A nanobody against Subtercola 3-hydroxyacyl-CoA dehydrogenase

The target is 3-hydroxyacyl-CoA dehydrogenase from Subtercola, represented by this sequence: MEPRVSEPHDTEPQGILESLTLSVLEVLAGVRDLDQMARWVSEDVYRHLMQRVVLSARARQVKGERFIRPTFTIGRTVHSEPAPGIIEGVVIVHGKARTRAVALRLERLESRWRASAINVL

The starting nanobody, numbered sequentially along its chain, is: EVQLVESGGGVVQPGGSLRLSCAASGFTFSYSITYWYRQAAGIERELIASIGALGSTDYVDSVKGRFTISRDNSENTMYLQMNSLRAEDTGLYYCAAFVFERRSGREYWGQGTLVTVSS

Backbone model:
Amino acid sequence: MEPRVSEPHDTEPQGILESLTLSVLEVLAGVRDLDQMARWVSEDVYRHLMQRVVLSARARQVKGERFIRPTFTIGRTVHSEPAPGIIEGVVIVHGKARTRAVALRLERLESRWRASAINVL
Amino acid sequence: EVQLVESGGGVVQPGGSLRLSCAASGFTFSYSITYWYRQAAGIERELIASIGALGSTDYVDSVKGRFTISRDNSENTMYLQMNSLRAEDTGLYYCAAFVFERRSGREYWGQGTLVTVSS
């Protein structure tokens, strides 16, 4: 059994942004455990994601839908470093039905990056 | 201050059952991820079960179907129900928690409770 909190392997901004984006979308789709993201997001983001997960699970239950592993394809990632230790990025993700944008803010804490904001647009 | 205190360890025969408790103070389990680890003599500590903030559980294969992790938020206590115990389950059992703090999250550990499975 591996630890429940997963670590991004990539230390480059684009790789981190894309890994977190896919993880968030999988969590919201119900196929990834939110706990795997706890070490990589702020408390505010974690609590927000928790609320979104509950709402998404209720919506699937009402419709009687089974878990279906979604297919996501990273399209484009744009990022900048507006201040030392701060990265802002947008990741474009192509799903089966639509293309989505995910906006992220990363902050450097100790030896790693953590998302202080994640907005699925 | 965050503290975790395990209890419920003891000596039990193979096939028997034990229930471990982990009482927490200084934080609430409702927004934390909590774990049970065990350590047998001469072996590195291993993660055996976890329960997340939303109640999702996960187990290592060697304990699936025999062990059940649960949480009572009103008592701020986590439990590990251990059934069908085997000699290889002998070891020191630790609870641990990932707790969000002002700047970052941290992992905290209890002192451990000894479980001995012997005839």

Every structure and binding outcome here comes from computation, and none has been measured.

The first round changes the binder's CDR3. Given F98R, the variant is expected to fall short of the starting design in binding the target. An aromatic ring gives way to a flexible cation, but neither design has a reliable pose, so contacts cannot explain the loss. The start remains the incumbent.

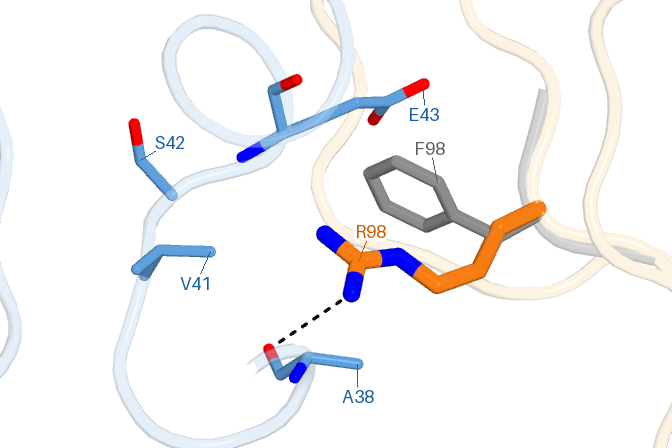
F98R near target A38, V41, S42 and E43, with the old binder laid onto the new pose, the old side chain gray, the new one orange and target residues blue. These views use one predicted model apiece and draw its polar contacts as dashes; the discussion ignores those that don't recur across predictions.

In silico, S50Y in CDR2 should lower affinity. A small hydroxyl side chain becomes a bulky phenol, but the binder's placement is uncertain before and after, leaving the cause open.

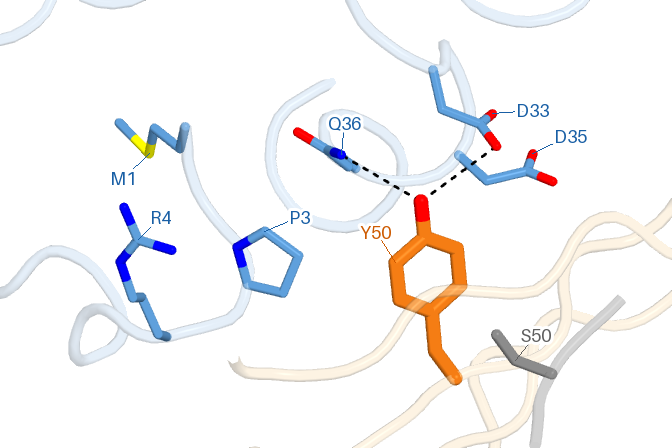
S50Y with target M1, P3, R4, D33, D35 and Q36.

With G52T, also in CDR2, predicted affinity decreases. Threonine adds a branched side chain and restricts the backbone. Either might matter, though there is no dependable pose to judge from.

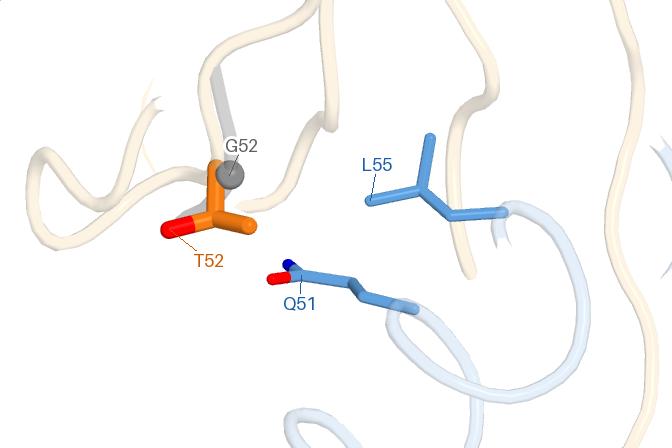
G52T near target Q51 and L55, with the old binder laid onto the new pose.

For Y31W in CDR1 together with S50Y, the predicted outcome is a loss of affinity. Both side chains grow, and the complex stays ill defined. Since S50Y is unfavorable alone, the tryptophan cannot be assigned the blame.

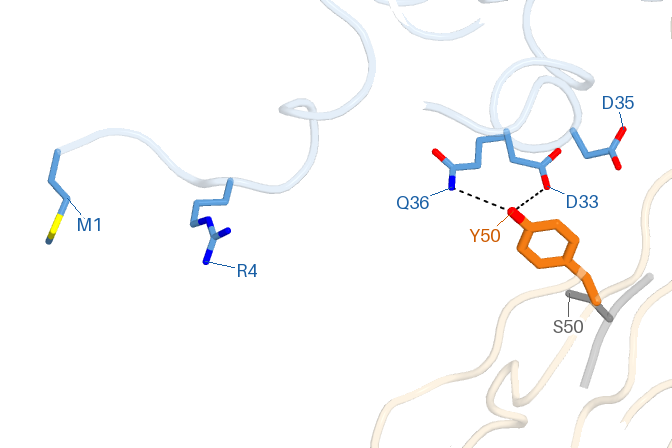
The S50Y change of this pair, with target M1, R4, D33, D35 and Q36.

The computed binding outlook for E107D in CDR3 is strongly positive. The nanobody now takes a well-defined pose, in which its D107 forms a salt bridge with target R39. Aspartate keeps the charge of glutamate but is one methylene shorter, which suggests that the position of the carboxylate is what matters. This variant becomes the incumbent.

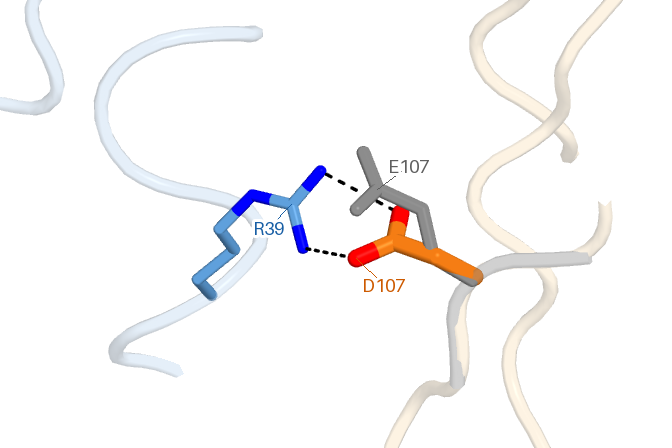
E107D with target R39.

The model estimates that D58K in CDR2, combined with S104G in CDR3, boosts binding. Binder D58 rests against target M1, whereas K58 forms a salt bridge with target D33. Binder position 104 only grazes target L109 and R114, as either serine or glycine. The new charge pair is the more plausible cause, although neither change is tested alone. Both are carried forward.

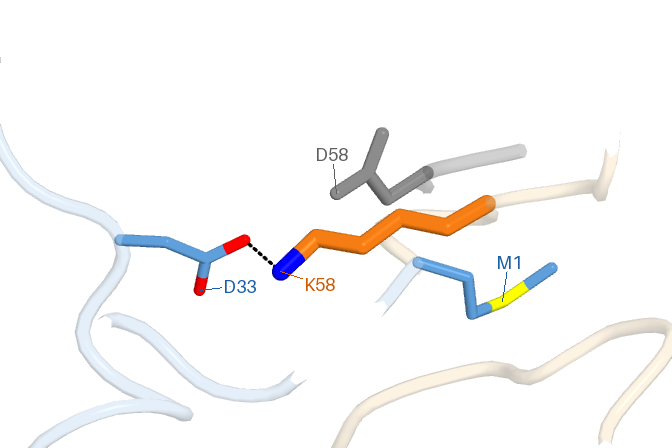
D58K with target M1 and D33.

Given Y35E in CDR1 and G52M, the variant is expected to bind far less well than the incumbent. Beforehand, binder Y35 hydrogen-bonds to target R39, and binder G52 lies just within reach of target D35. Afterward, no reliable pose remains. A glutamate could in principle pair with the arginine, but it lacks tyrosine's length, and methionine adds bulk close to the target. Their effects cannot be separated.

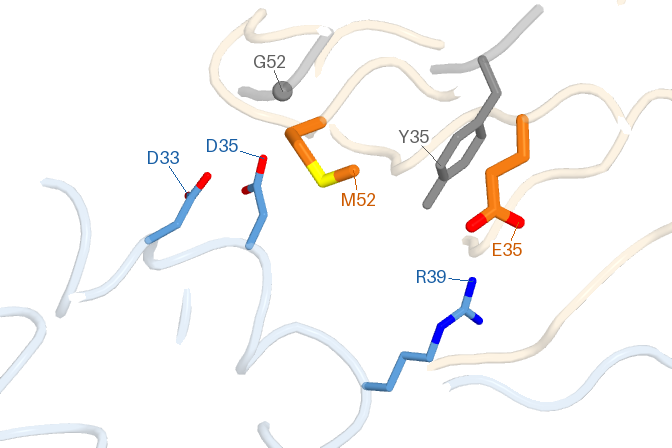
Y35E and G52M with target D33, D35 and R39.

In silico, S56E in CDR2 should weaken binding. The binder's serine hydrogen-bonds to target D33, while the glutamate brings a negative charge close to both D33 and D35 of the target. Repulsion probably replaces a useful polar contact, in keeping with an acidic patch that also accepts the binder's K58.

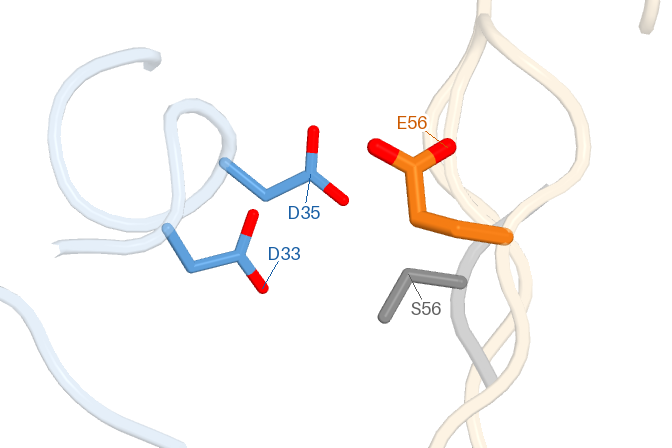
S56E with target D33 and D35.

With A53R in CDR2 and G104E in CDR3, predicted affinity decreases sharply. In the incumbent, binder A53 sits against target Y46, and binder G104 brushes target L109 and R114. The variant cannot be placed with confidence. A long, charged arginine may not fit where a methyl group meets a ring, but the glutamate could also contribute.

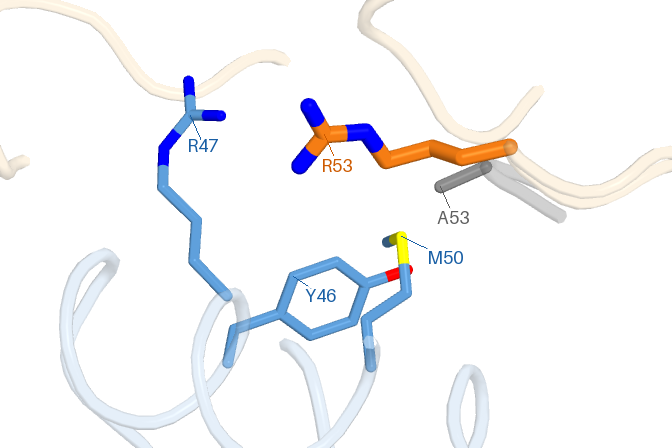
A53R with target Y46, R47 and M50.

For Y31I in CDR1, the predicted outcome is a gain of affinity. The tyrosine lies against target R47 and M50. Isoleucine keeps both contacts and adds target E43, while binder A53 gains a contact with target M50. The smaller, branched side chain may let the binder settle more closely against these successive turns of helix, where even the charged residues offer nonpolar stems. The change joins the incumbent.

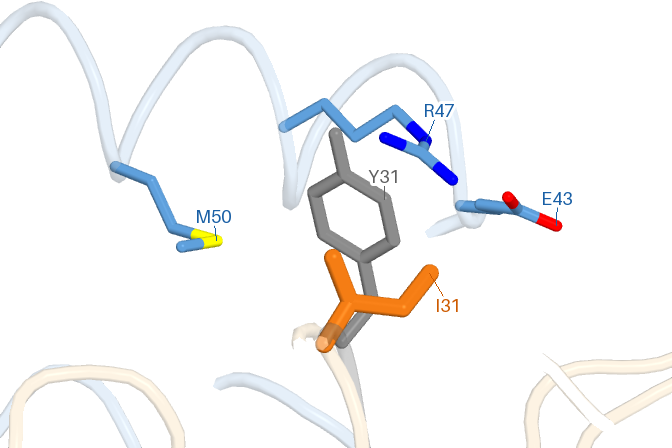
Y31I with target E43, R47 and M50.

The computed binding outlook for G52Y is strongly negative. The binder's glycine makes only glancing contact with target D35, yet tyrosine in its place leaves the pose unresolved. A residue with little contact need not have free space around it, and there may be no room here for a ring.

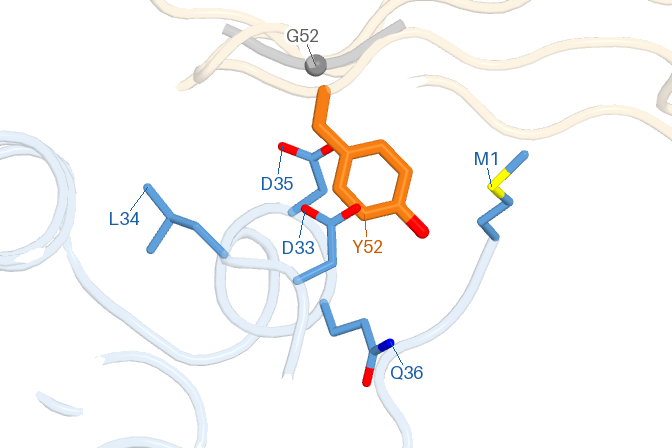
G52Y near target M1, D33, L34, D35 and Q36, with the variant laid onto the earlier design's pose.

The model estimates that I31K together with D107Y greatly diminishes binding. One change puts a charge where the binder's isoleucine fits against target E43, R47 and M50. The other removes the carboxylate that pairs with target R39. The variant has no trustworthy pose, and either change could be responsible.

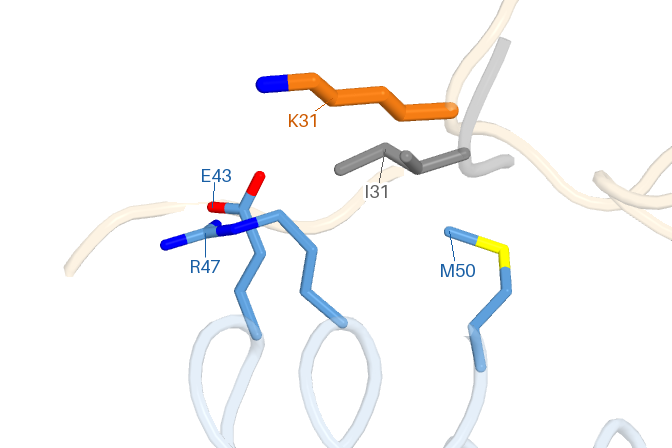
I31K with target E43, R47 and M50.

Given F98Y, the variant is expected to roughly equal the incumbent in binding the target. Both rings lie against target A38 and R39, so the added hydroxyl appears to be tolerated without offering an advantage. The incumbent keeps its phenylalanine.

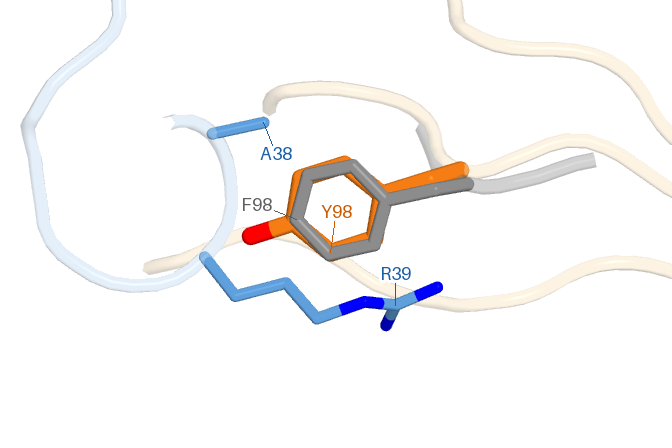
F98Y with target A38 and R39.

In silico, G52E should lower affinity substantially. The glycine's faint contact with target D35 gives way to a faint contact between the glutamate and target Y46. Binder I31 also reaches that tyrosine, while binder S56 loses its hydrogen bond to target D33. This suggests a shift away from the acidic patch, driven by bulk, charge or both.

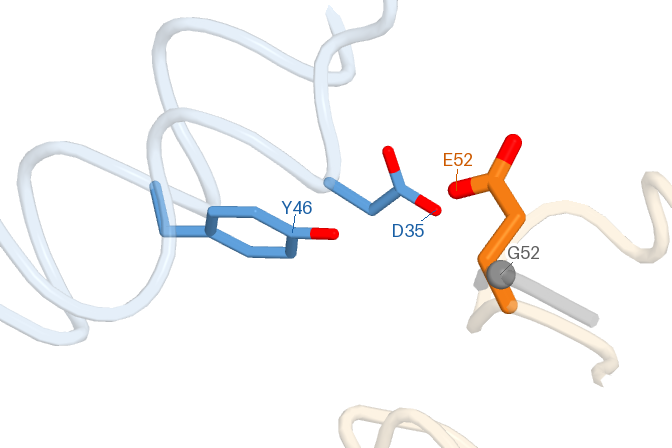
G52E with target D35 and Y46.

With F100E and D107E, both in CDR3, predicted affinity falls steeply. Binder F100 nestles among target A38, S42, E43 and Y46, and binder D107 pairs with target R39. With the two glutamates, the pose becomes uncertain. Putting a carboxylate at the ring's site, beside an acidic target residue, is probably costly, but the second change also undoes an earlier large gain, so neither takes sole blame.

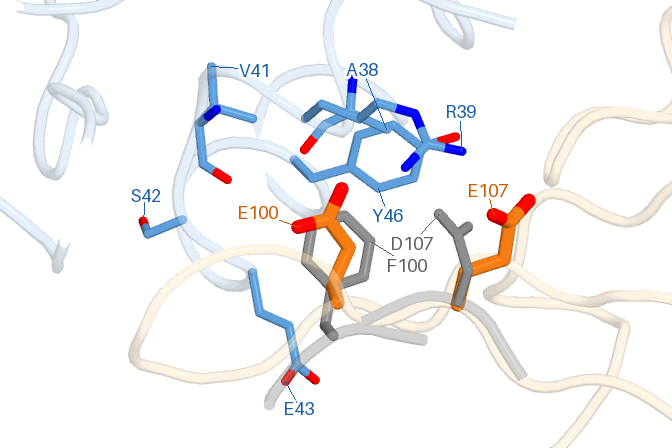
F100E and D107E near target A38, R39, V41, S42, E43 and Y46, with the variant laid onto the earlier design's pose.

For F100L alone, the predicted outcome is a large loss of affinity. Leucine preserves the hydrophobic character of the side chain that meets target A38, S42, E43 and Y46, yet the binder no longer has a definite placement. The site appears to need the size or flat face of the ring as well.

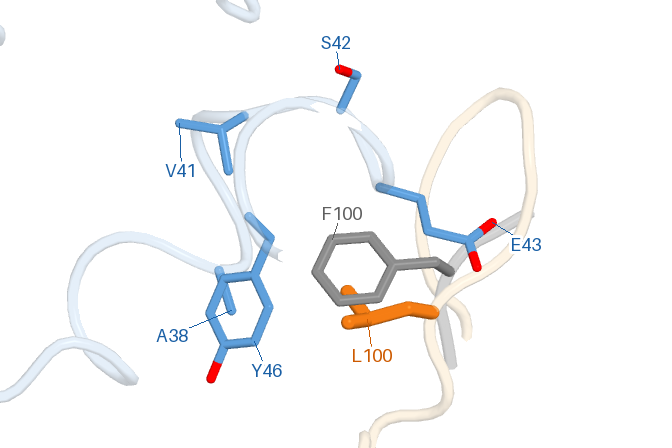
F100L with target A38, V41, S42, E43 and Y46.

The computed binding outlook for F98I is strongly negative. Isoleucine still touches target A38 and R39, and binder R103 gains a contact with target L109. However, two hydrogen bonds disappear: binder Y35 to target R39, and binder S56 to target D33. Since tyrosine is tolerated here and arginine fares poorly in the starting design, an aromatic ring may help hold the wider interface in register.

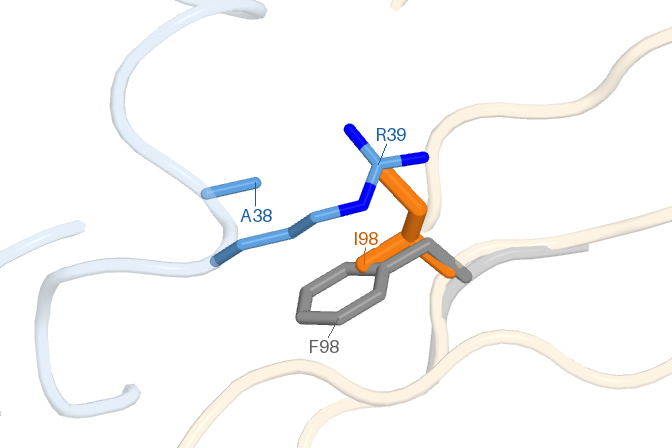
F98I with target A38 and R39.

The model estimates that Y35A diminishes binding. The binder's tyrosine hydrogen-bonds to target R39, whereas alanine makes no lasting contact with the target. The tyrosine seems to contribute through its reach and its hydroxyl, although removing it costs less than replacing either CDR3 phenylalanine with an aliphatic residue.

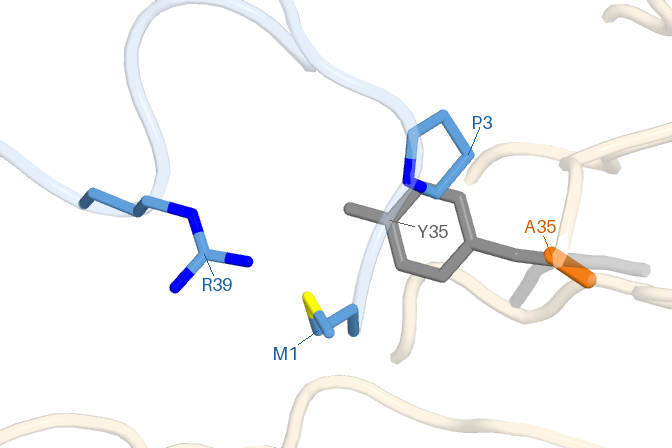
Y35A with target M1, P3 and R39.

Given G52K, the variant is expected to fall far short of the incumbent in binding the target. Where glycine only skims target D35, lysine lies against it and forms a salt bridge. Elsewhere, binder Y35 and S56 lose their hydrogen bonds to target R39 and D33, and binder A53 loses contact with target M50. One attractive pair apparently cannot repay this disturbance. Every replacement tried at this position fares worse, whatever its charge, which points to a need for glycine's small size or backbone freedom.

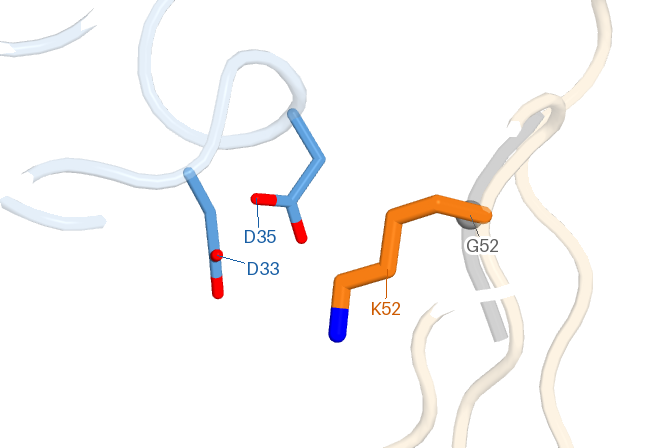
G52K with target D33 and D35.

The best design overall carries Y31I, D58K, S104G and E107D. It has a confidently modelled interface and is predicted to bind far better than the start. Its sequence is: EVQLVESGGGVVQPGGSLRLSCAASGFTFSISITYWYRQAAGIERELIASIGALGSTKYVDSVKGRFTISRDNSENTMYLQMNSLRAEDTGLYYCAAFVFERRGGRDYWGQGTLVTVSS

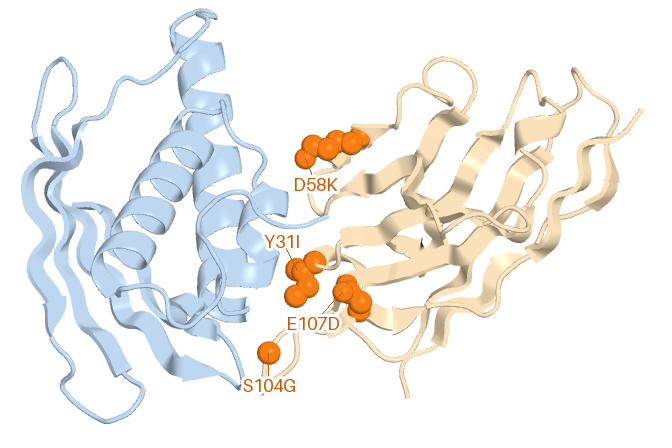
The whole final complex, with the target pale blue, the binder pale orange and the side chains that differ from the start as orange spheres.

The predictions favor a binder that meets the target around A38 and R39 with aromatic rings and well-placed polar groups. On the binder, this means phenylalanine at 100, phenylalanine or tyrosine at 98, tyrosine at 35 and the short carboxylate of aspartate at 107. Along the target helix from E43 to V53, the favored design uses the aliphatic side chains of I31, A53 and L54. At the acidic patch, binder S56 and K58 offer target D33 a hydroxyl and a positive charge, binder I33 lies against target D35, and binder position 52 stays glycine. The roles of binder I33 and L54 rest on the modelled structure alone, since neither is varied.

The predictions disfavor aliphatic replacements for the binder's rings at 98 and 100, a longer acid at 107, truncation at 35, and negative charge facing target D33 and D35. They also disfavor every side chain tried at binder position 52, even one that makes a salt bridge of its own.